A tryptophan in a surface loop marked one end of the site on the target, a CoA-binding protein. The rest of the site was largely helical and rich in small side chains. The binder was an antibody Fv, with its heavy chain (HC) and light chain (LC) each numbered sequentially. All structures and binding effects described here were calculated, and none was measured.

Target: MILPTLINTADTANFSLLWRTATTVAVIGLSPKPERPSYRVAHYLLDQGFRVIPVNPGQAEILGQTCYPSLTAAYAATGWPIDIVDIFRKSKDVPPIVAEAVGIGAKTIWMQEGVVNEEAAALAESHGLTVVMDRCLMVEHRRGAQGLT

Starting Fv: VH: EVQLVESGPALVKPTQTLTLTCSFSGFSVSTSNVAVSWIRQPPGKALEWLALIFSDSESNYITYSSSLKTRLTISKDTSKSQVVLTMTNMDPVDTATYYCARTDYFDDDEFKPKELWGRGTLVTVSS VL: QPVLTQPPSASGTPGQRVTISCSGSSSNIGSSYVSWYQQVPGTAPKLLIYGDNKRASGVPDRFSGSKSATSASLAISGLQSEDEADYYCAAGDSSRGGSWVFGGGTKLTVL

Predicted complex (target, then binder):
């Protein structure tokens, strides 16, 4: 029996620890348009007290936060540890993002709804990163917060 | 193997604009996922960061020391493998050794940055 | 009023362990990776430690870095005469528009 890294009760327990320890979230593919899911999730994370790093080539600022063209650019400019890399990109575009995340020492790769890349997940896990695929970070965070009356 | 050489005037008069060039040479000089910083050190004093330019294949990201931002401009000339810093309105307190430093990010199997510093160039600001 | 505070000097004898402290705030050490640099007098700085506790290439394992809350520490075990140098901590600082900041430096003397 293979232990799936993403679909057991350990995944639920990992989310509780993640909410208690994570402070910085890089949002890859964050749109400046308020109606887009990436914007809504980033806005939610800011409201919850996370430090949010927008990553979007061609934007200087999103949600009042300095926006960087890549994870590596943000790391070079700030030296900020990144706890969660939250990916709003096509599944085929995930592998190079994960490679950057490994290089900067990120802790969790979070692929949003509709984003699944098994090869990228395997790379991340082989370097000790936690991987979540095809889930909304905002929805899962709300569930954890509602459970903590 | 990359080598860095800072060049510019050894003497600048107060109010003049300082132009410094960081030149890169070597067998295989990458232009992607590279940060170049300028740092200065007044004689006998601590290091002070001035500016950074990060480059990838499609874009640059630039940031400056907040206290010196209005006096600094950093730019890249990829055709000459150079990064240029200008600093306006020089004052005797700006007398320092100026270093450029280059960090190549995450291009090997160990995911370690490689950071190299030039030997520095002393700039004296005096009338 | 340095942003990162280091003791101005430290000393030890060969073979001893020496630590150099670096104190900051939540806007720098508390929220950014710490790097450490060695500067032998008359030379350019050399990166020793990055990412709080990772050694740069070619740096002996007797150099180590650590961080707790808003303070960082460089430890040098098995102190050697060539370790006599100035040591600087560095971190990003979000309160200064994302600028990088250095500590005031610590002059290490090997007795």

Each variant was compared with the template, the best design up to that point.

## Variant 1: CDR-H3 and CDR-L3

HC Phe106Tyr/LC Trp100Met was predicted to be strongly deleterious. In the template, HC Phe106 lay against target Thr72, Gly103 and Ile104, while LC Trp100 covered target residues 77–79 and hydrogen-bonded to the backbone of Ala76 and Ala77. Methionine lacks the indole's flat face and NH donor, but the variant could not be placed reliably, and neither mutation could be singled out.

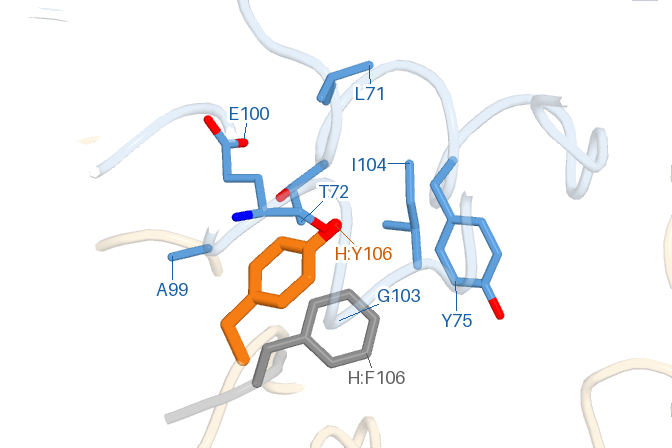
HC Phe106Tyr overlaid on the template pose near target Thr72, Gly103 and Ile104, with the old side chain gray, the new one orange and the target blue. Throughout, dashed lines are the polar contacts of just the one model drawn; the description keeps to bonds found in a majority of the models.

## Variant 2: CDR-H3

HC Asp107Pro was computed to be favorable and became part of the template. Neither residue made lasting contact with the target. Proline restricts the backbone, so it may have steadied the loop carrying HC Tyr105, Phe106 and Phe111.

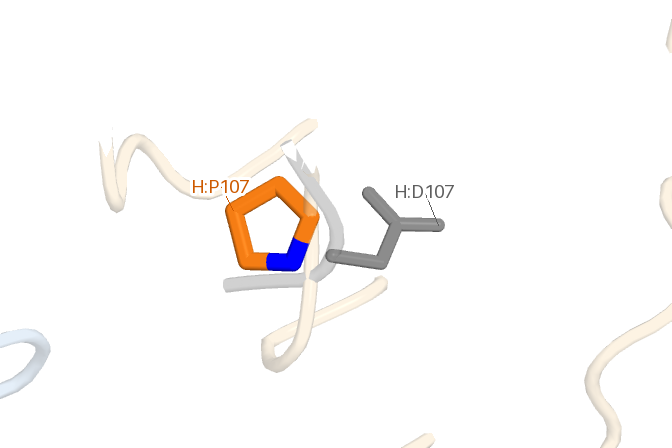
HC Asp107Pro, with no target residue close enough to show.

## Variant 3: CDR-H1

HC Ala35Val was inferior by the score. Both side chains only grazed target Ala76, but LC Trp100 lost its packing on target Thr78. The branched valine may have disturbed its neighbors without adding useful contact.

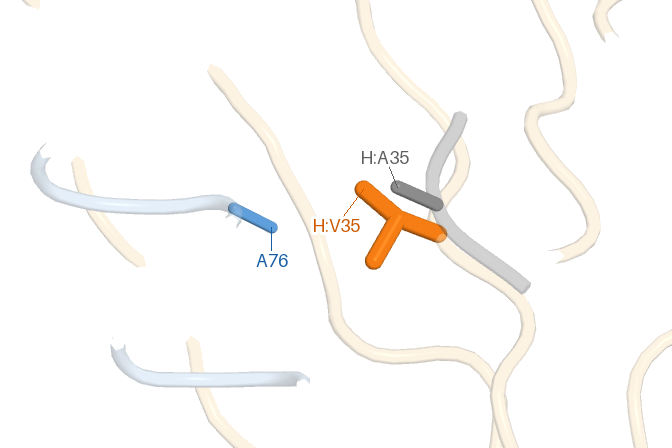
HC Ala35Val beside target Ala76.

## Variant 4: CDR-H3 and CDR-L3

HC Phe111Gly/LC Trp100Arg was computed to be highly unfavorable, and its binding mode was uncertain. HC Phe111 had covered target Ala99, Val102, Gly103 and His127, which glycine has no side chain to do. Arginine meanwhile put a flexible, charged group in place of the indole. Either change could have been responsible.

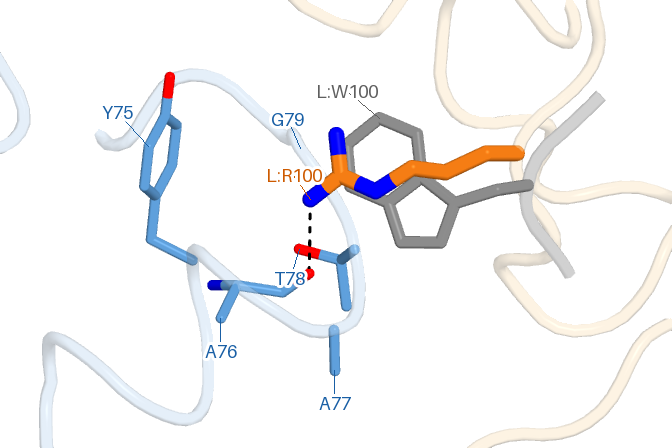
LC Trp100Arg beside target residues Tyr75 to Gly79.

## Variant 5: CDR-H2

HC Phe54Leu proved far inferior by the score. Phenylalanine spanned target Thr72, Ala73 and Ala76, whereas leucine packed against only the first two. LC Trp100 also lost its packing on target Ala77 and Thr78 and its hydrogen bond to Ala77. New contacts from HC Asn33 and Tyr61 did not compensate. This shallow helical surface apparently needed the breadth of a ring as well as hydrophobicity.

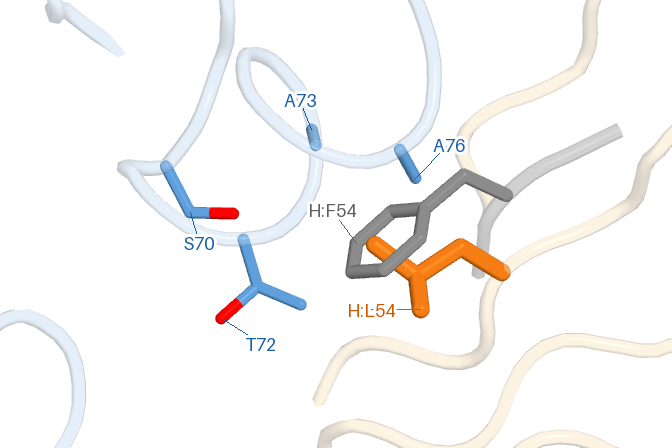
HC Phe54Leu facing target Thr72, Ala73 and Ala76.

## Variant 6: CDR-H2 and CDR-L3

HC Tyr61Asn/LC Gly92Arg was predicted to be severely deleterious. HC Tyr61 had rested on target Tyr68, Pro69 and Ala77, and LC Gly92 had just brushed target Thr78. Lost aromatic packing and crowding by arginine were both plausible causes, but no dependable model emerged to distinguish them.

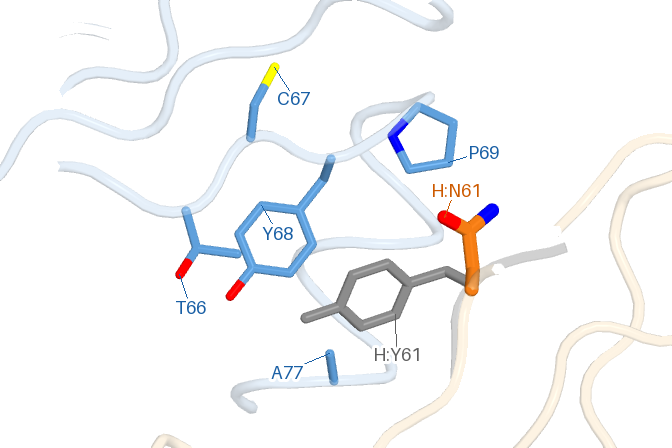
HC Tyr61Asn overlaid on the template pose near target Tyr68, Pro69 and Ala77.

## Variant 7: CDR-H3 and CDR-L1

For HC Phe111Arg/LC Ser32Asn, the computed effect was very unfavorable, with no settled docking position. Arginine brought a charge to the largely nonpolar patch around target Val102, and asparagine enlarged a residue that had skimmed target residues 78–81. Their separate effects remained unknown.

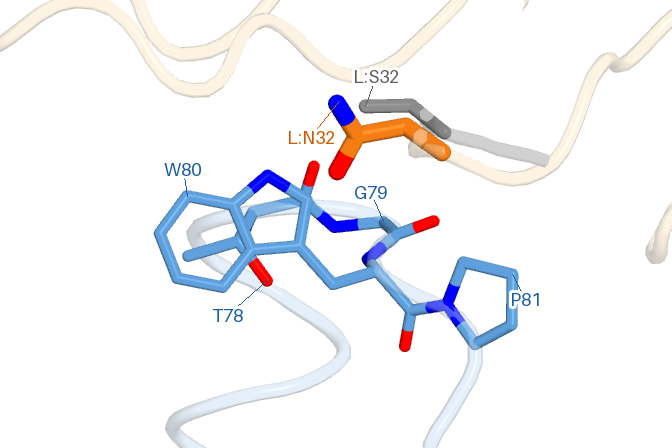
LC Ser32Asn overlaid on the template pose near target Gly79, Trp80 and Pro81.

## Variant 8: CDR-L3

LC Gly92Asn/Gly98Asn was predicted to be beneficial, and both mutations were carried forward. Where glycine had made only glancing contact, LC Asn92 packed against target Thr78 and hydrogen-bonded to the Ala77 backbone, while LC Trp100 gave up its own bond to Ala77. LC Asn98 lightly touched target Tyr68, Ala77, Thr78 and Trp80. A short amide suits a helix end, where backbone carbonyls often lack partners, although this pair alone could not assign the credit.

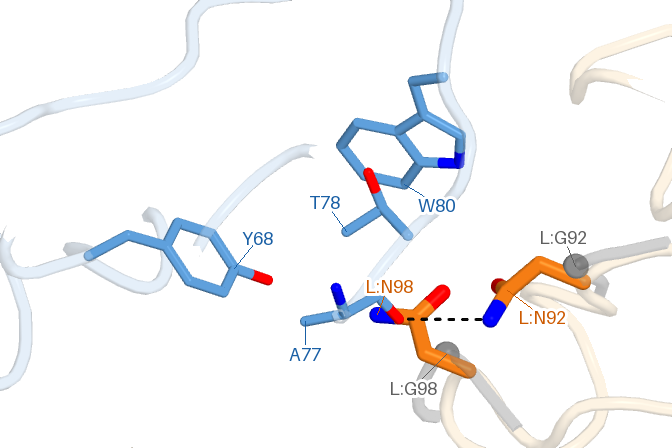
LC Gly92Asn/Gly98Asn near target Tyr68, Ala77, Thr78 and Trp80.

## Variant 9: CDR-H3

HC Asp108Ser/Glu110Tyr was predicted to be neutral and was not retained. Neither position engaged the target steadily, before or after. However, HC Phe106 moved from target Gly103 and Ile104 to Glu100, and HC Phe111 exchanged target Ala99 for Tyr75 and Ile104. The two packing arrangements seemed about equivalent.

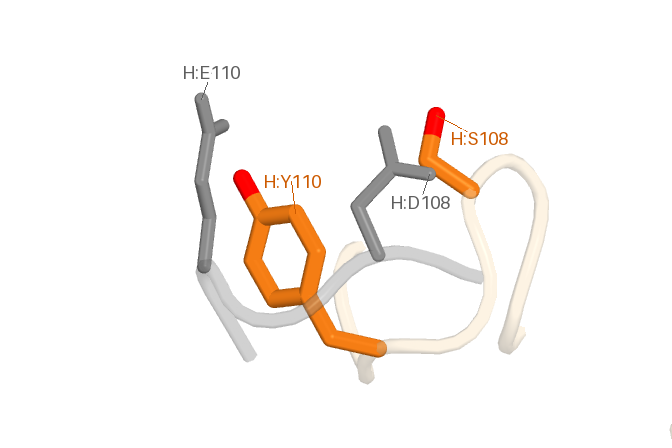
HC Asp108Ser/Glu110Tyr, with no target residue in range.

## Variant 10: CDR-H3 and CDR-L3

HC Glu110Tyr/LC Asn92Gly was computed to be unfavorable. HC Tyr110 stayed clear of the target, the two CDR-H3 phenylalanines shifted as before, and LC Tyr33 gained a hydrogen bond to the target Ile104 backbone. Reverting LC Asn92 removed its bond to target Ala77 and its packing on Thr78. This was the likelier cause, since HC Tyr110 had been tolerated in variant 9.

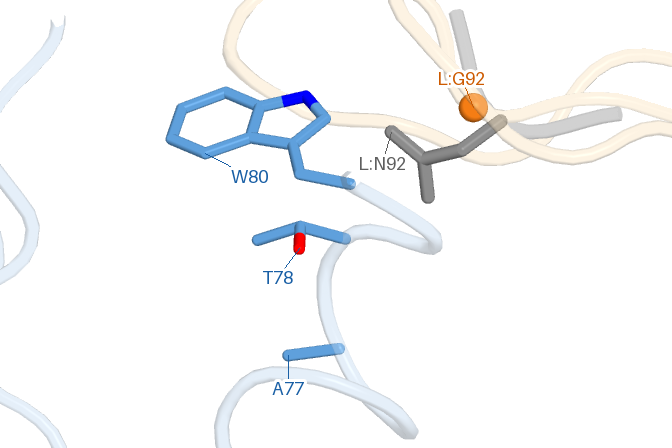
LC Asn92Gly near target Ala77, Thr78 and Trp80.

## Variant 11: CDR-H3

HC Lys112Glu was inferior to the template by the score. Neither side chain held a contact with the target, yet LC Trp100 lost its hydrogen bond to target Ala76. The charge reversal may have acted indirectly, by a route the contacts did not reveal.

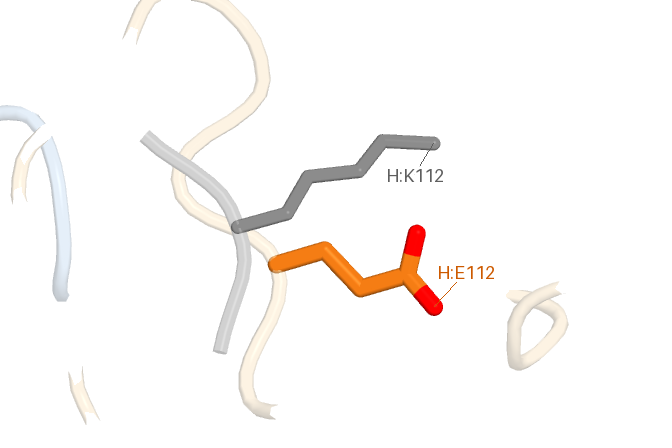
HC Lys112Glu, with no target residue nearby.

## Variant 12: CDR-L3

LC Asn98Ala left the score essentially unchanged, and the template kept asparagine. The light contacts with four target residues shrank to one, with Ala77. This amide thus appeared dispensable, pointing to LC Asn92 as the main source of the gain in variant 8.

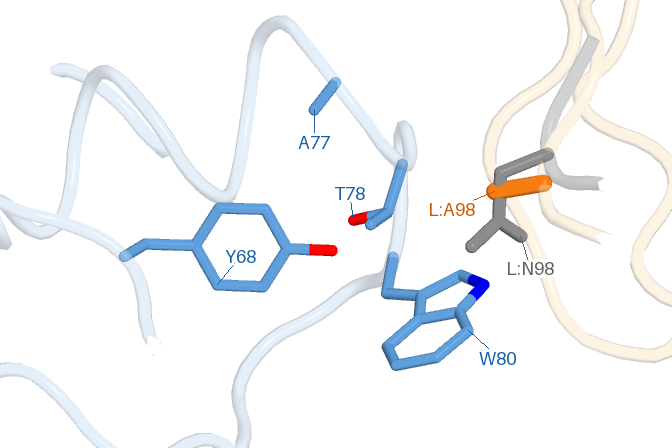
LC Asn98Ala near target Tyr68, Ala77, Thr78 and Trp80.

## Variant 13: CDR-H3 and CDR-L3

HC Glu110Tyr/LC Asn98Ala was predicted to be neutral and was set aside. LC Ala98 grazed target Ala77 and Thr78, and HC Tyr110 again made no stable contact. The phenylalanine shift, absent with LC Asn98Ala alone, returned. This tied the shift to HC Glu110Tyr and supported attributing the loss in variant 10 to LC Asn92Gly.

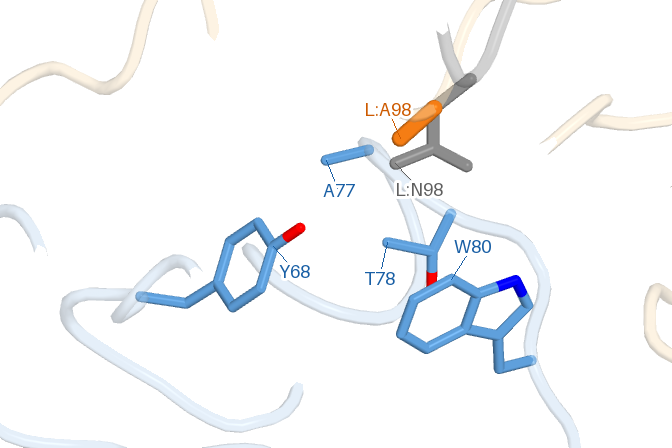
LC Asn98Ala in the double variant, near target Tyr68, Ala77, Thr78 and Trp80.

## Variant 14: CDR-L3

LC Asn92Gln was computed to be strongly unfavorable, and the complex could no longer be modelled with confidence. Glutamine keeps the amide but adds one methylene group. The space beside target Ala77 and Thr78 probably could not accommodate the extra length.

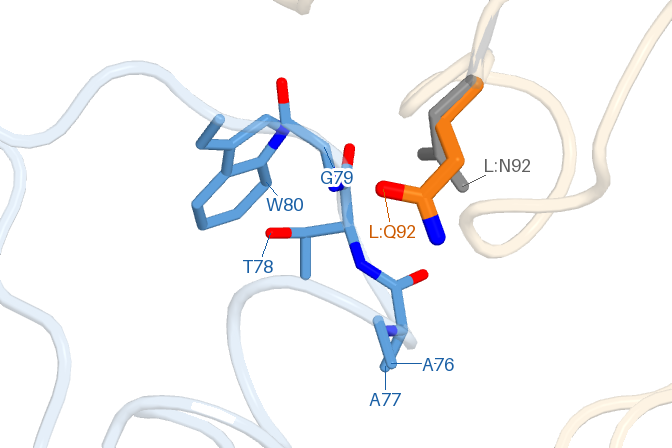
LC Asn92Gln overlaid on the template pose near target Ala77 and Thr78.

## Variant 15: CDR-H2 and CDR-H3

HC Phe54Leu/Phe106His was predicted to be deleterious. Leucine kept only target Thr72, and the more polar histidine lost the packing on target Gly103 and Ile104. HC Tyr61 gained target Ala73, but HC Phe111 lost Ala99 and LC Trp100 lost Ala77. Because leucine alone had been costly in an earlier template, the effect of histidine remained unclear.

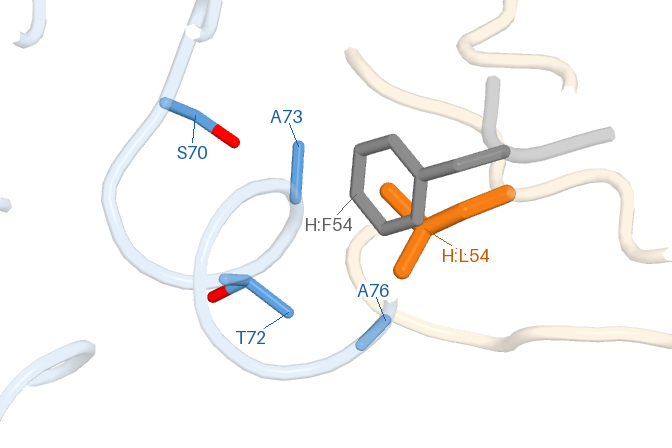
HC Phe54Leu in the double variant, near target Thr72, Ala73 and Ala76.

## Variant 16: CDR-H2 and CDR-L1

HC Phe54Leu/LC Tyr33Trp was markedly inferior by the score. At LC position 33, tryptophan kept the backbone hydrogen bond to target Gly79 and the packing on Tyr75 and Pro81, but traded packing on Gly79 and Trp80 for Ile104 and Gly105. Leucine again missed target Ala76, and LC Trp100 again lost Ala77, while HC Asn33 and Leu52 gained contacts. Leucine could have explained the whole decline.

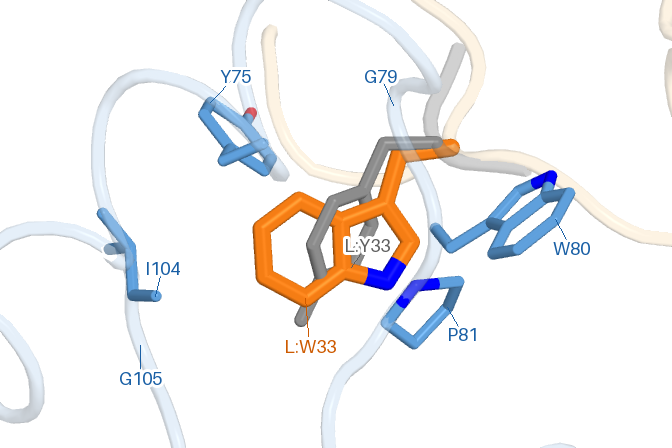
LC Tyr33Trp among target Tyr75, Gly79, Trp80, Pro81 and Ile104.

## Variant 17: CDR-H3 and CDR-L1

HC Tyr105Phe/LC Tyr33Pro was predicted to be highly deleterious and gave no trustworthy structure. HC Tyr105, which had lain on target Thr72, Tyr75 and Ala76, lost only its hydroxyl. Proline removed both the aromatic ring and the backbone NH from the residue paired with target Gly79, making it the likelier, though unproven, cause.

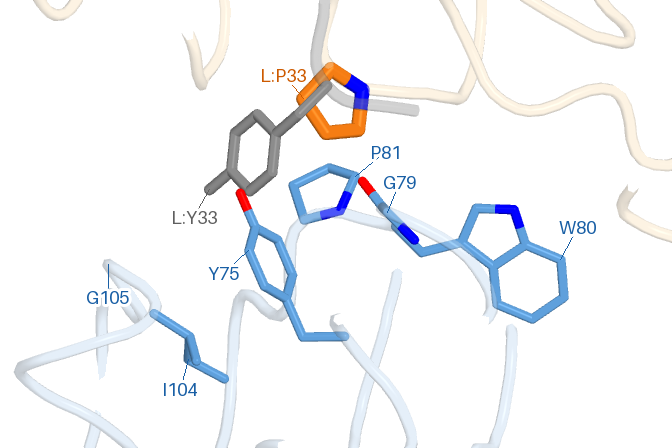
LC Tyr33Pro near target Tyr75, Gly79, Trp80 and Pro81.

## The resulting design

The best design was variant 8, carrying HC Asp107Pro and LC Gly92Asn/Gly98Asn. It was far superior to the starting Fv by the score, and its interface was predicted with confidence.

Final Fv: VH: EVQLVESGPALVKPTQTLTLTCSFSGFSVSTSNVAVSWIRQPPGKALEWLALIFSDSESNYITYSSSLKTRLTISKDTSKSQVVLTMTNMDPVDTATYYCARTDYFPDDEFKPKELWGRGTLVTVSS VL: QPVLTQPPSASGTPGQRVTISCSGSSSNIGSSYVSWYQQVPGTAPKLLIYGDNKRASGVPDRFSGSKSATSASLAISGLQSEDEADYYCAANDSSRGNSWVFGGGTKLTVL

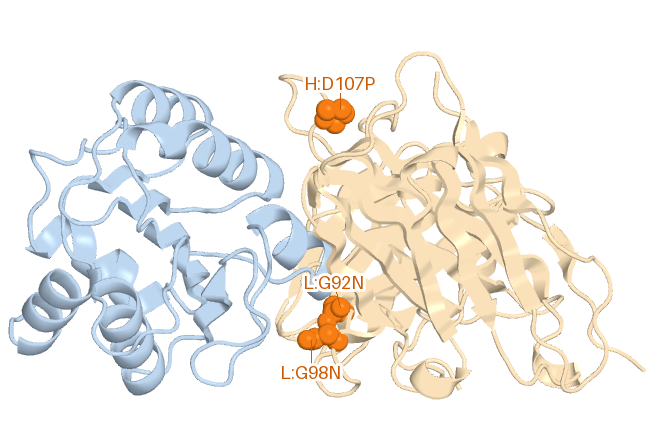
The final complex, with the target pale blue, the Fv pale orange and the mutated side chains as orange spheres.

The predictions favored broad aromatic side chains on the target's shallow helical surfaces. HC Phe54 and Tyr105 covered the face around target Thr72 and Ala76, HC Tyr61 met Tyr68 and Pro69, and HC Phe106 and Phe111 covered the patch around Gly103. Among these rings, only HC Phe54 was tested alone, and leucine was a poor substitute.

Toward target Trp80, the models combined packing with hydrogen bonds to the target backbone: LC Trp100 to Ala76, LC Asn92 to Ala77 and LC Tyr33 to Gly79. LC position 92 favored a short amide over glycine or longer side chains. Proline was preferred at HC position 107, whereas HC positions 108 and 110 and LC position 98 tolerated the changes tried. The calculations argued against replacing interface rings with small or charged residues, enlarging HC Ala35 to valine, or reversing the charge of HC Lys112.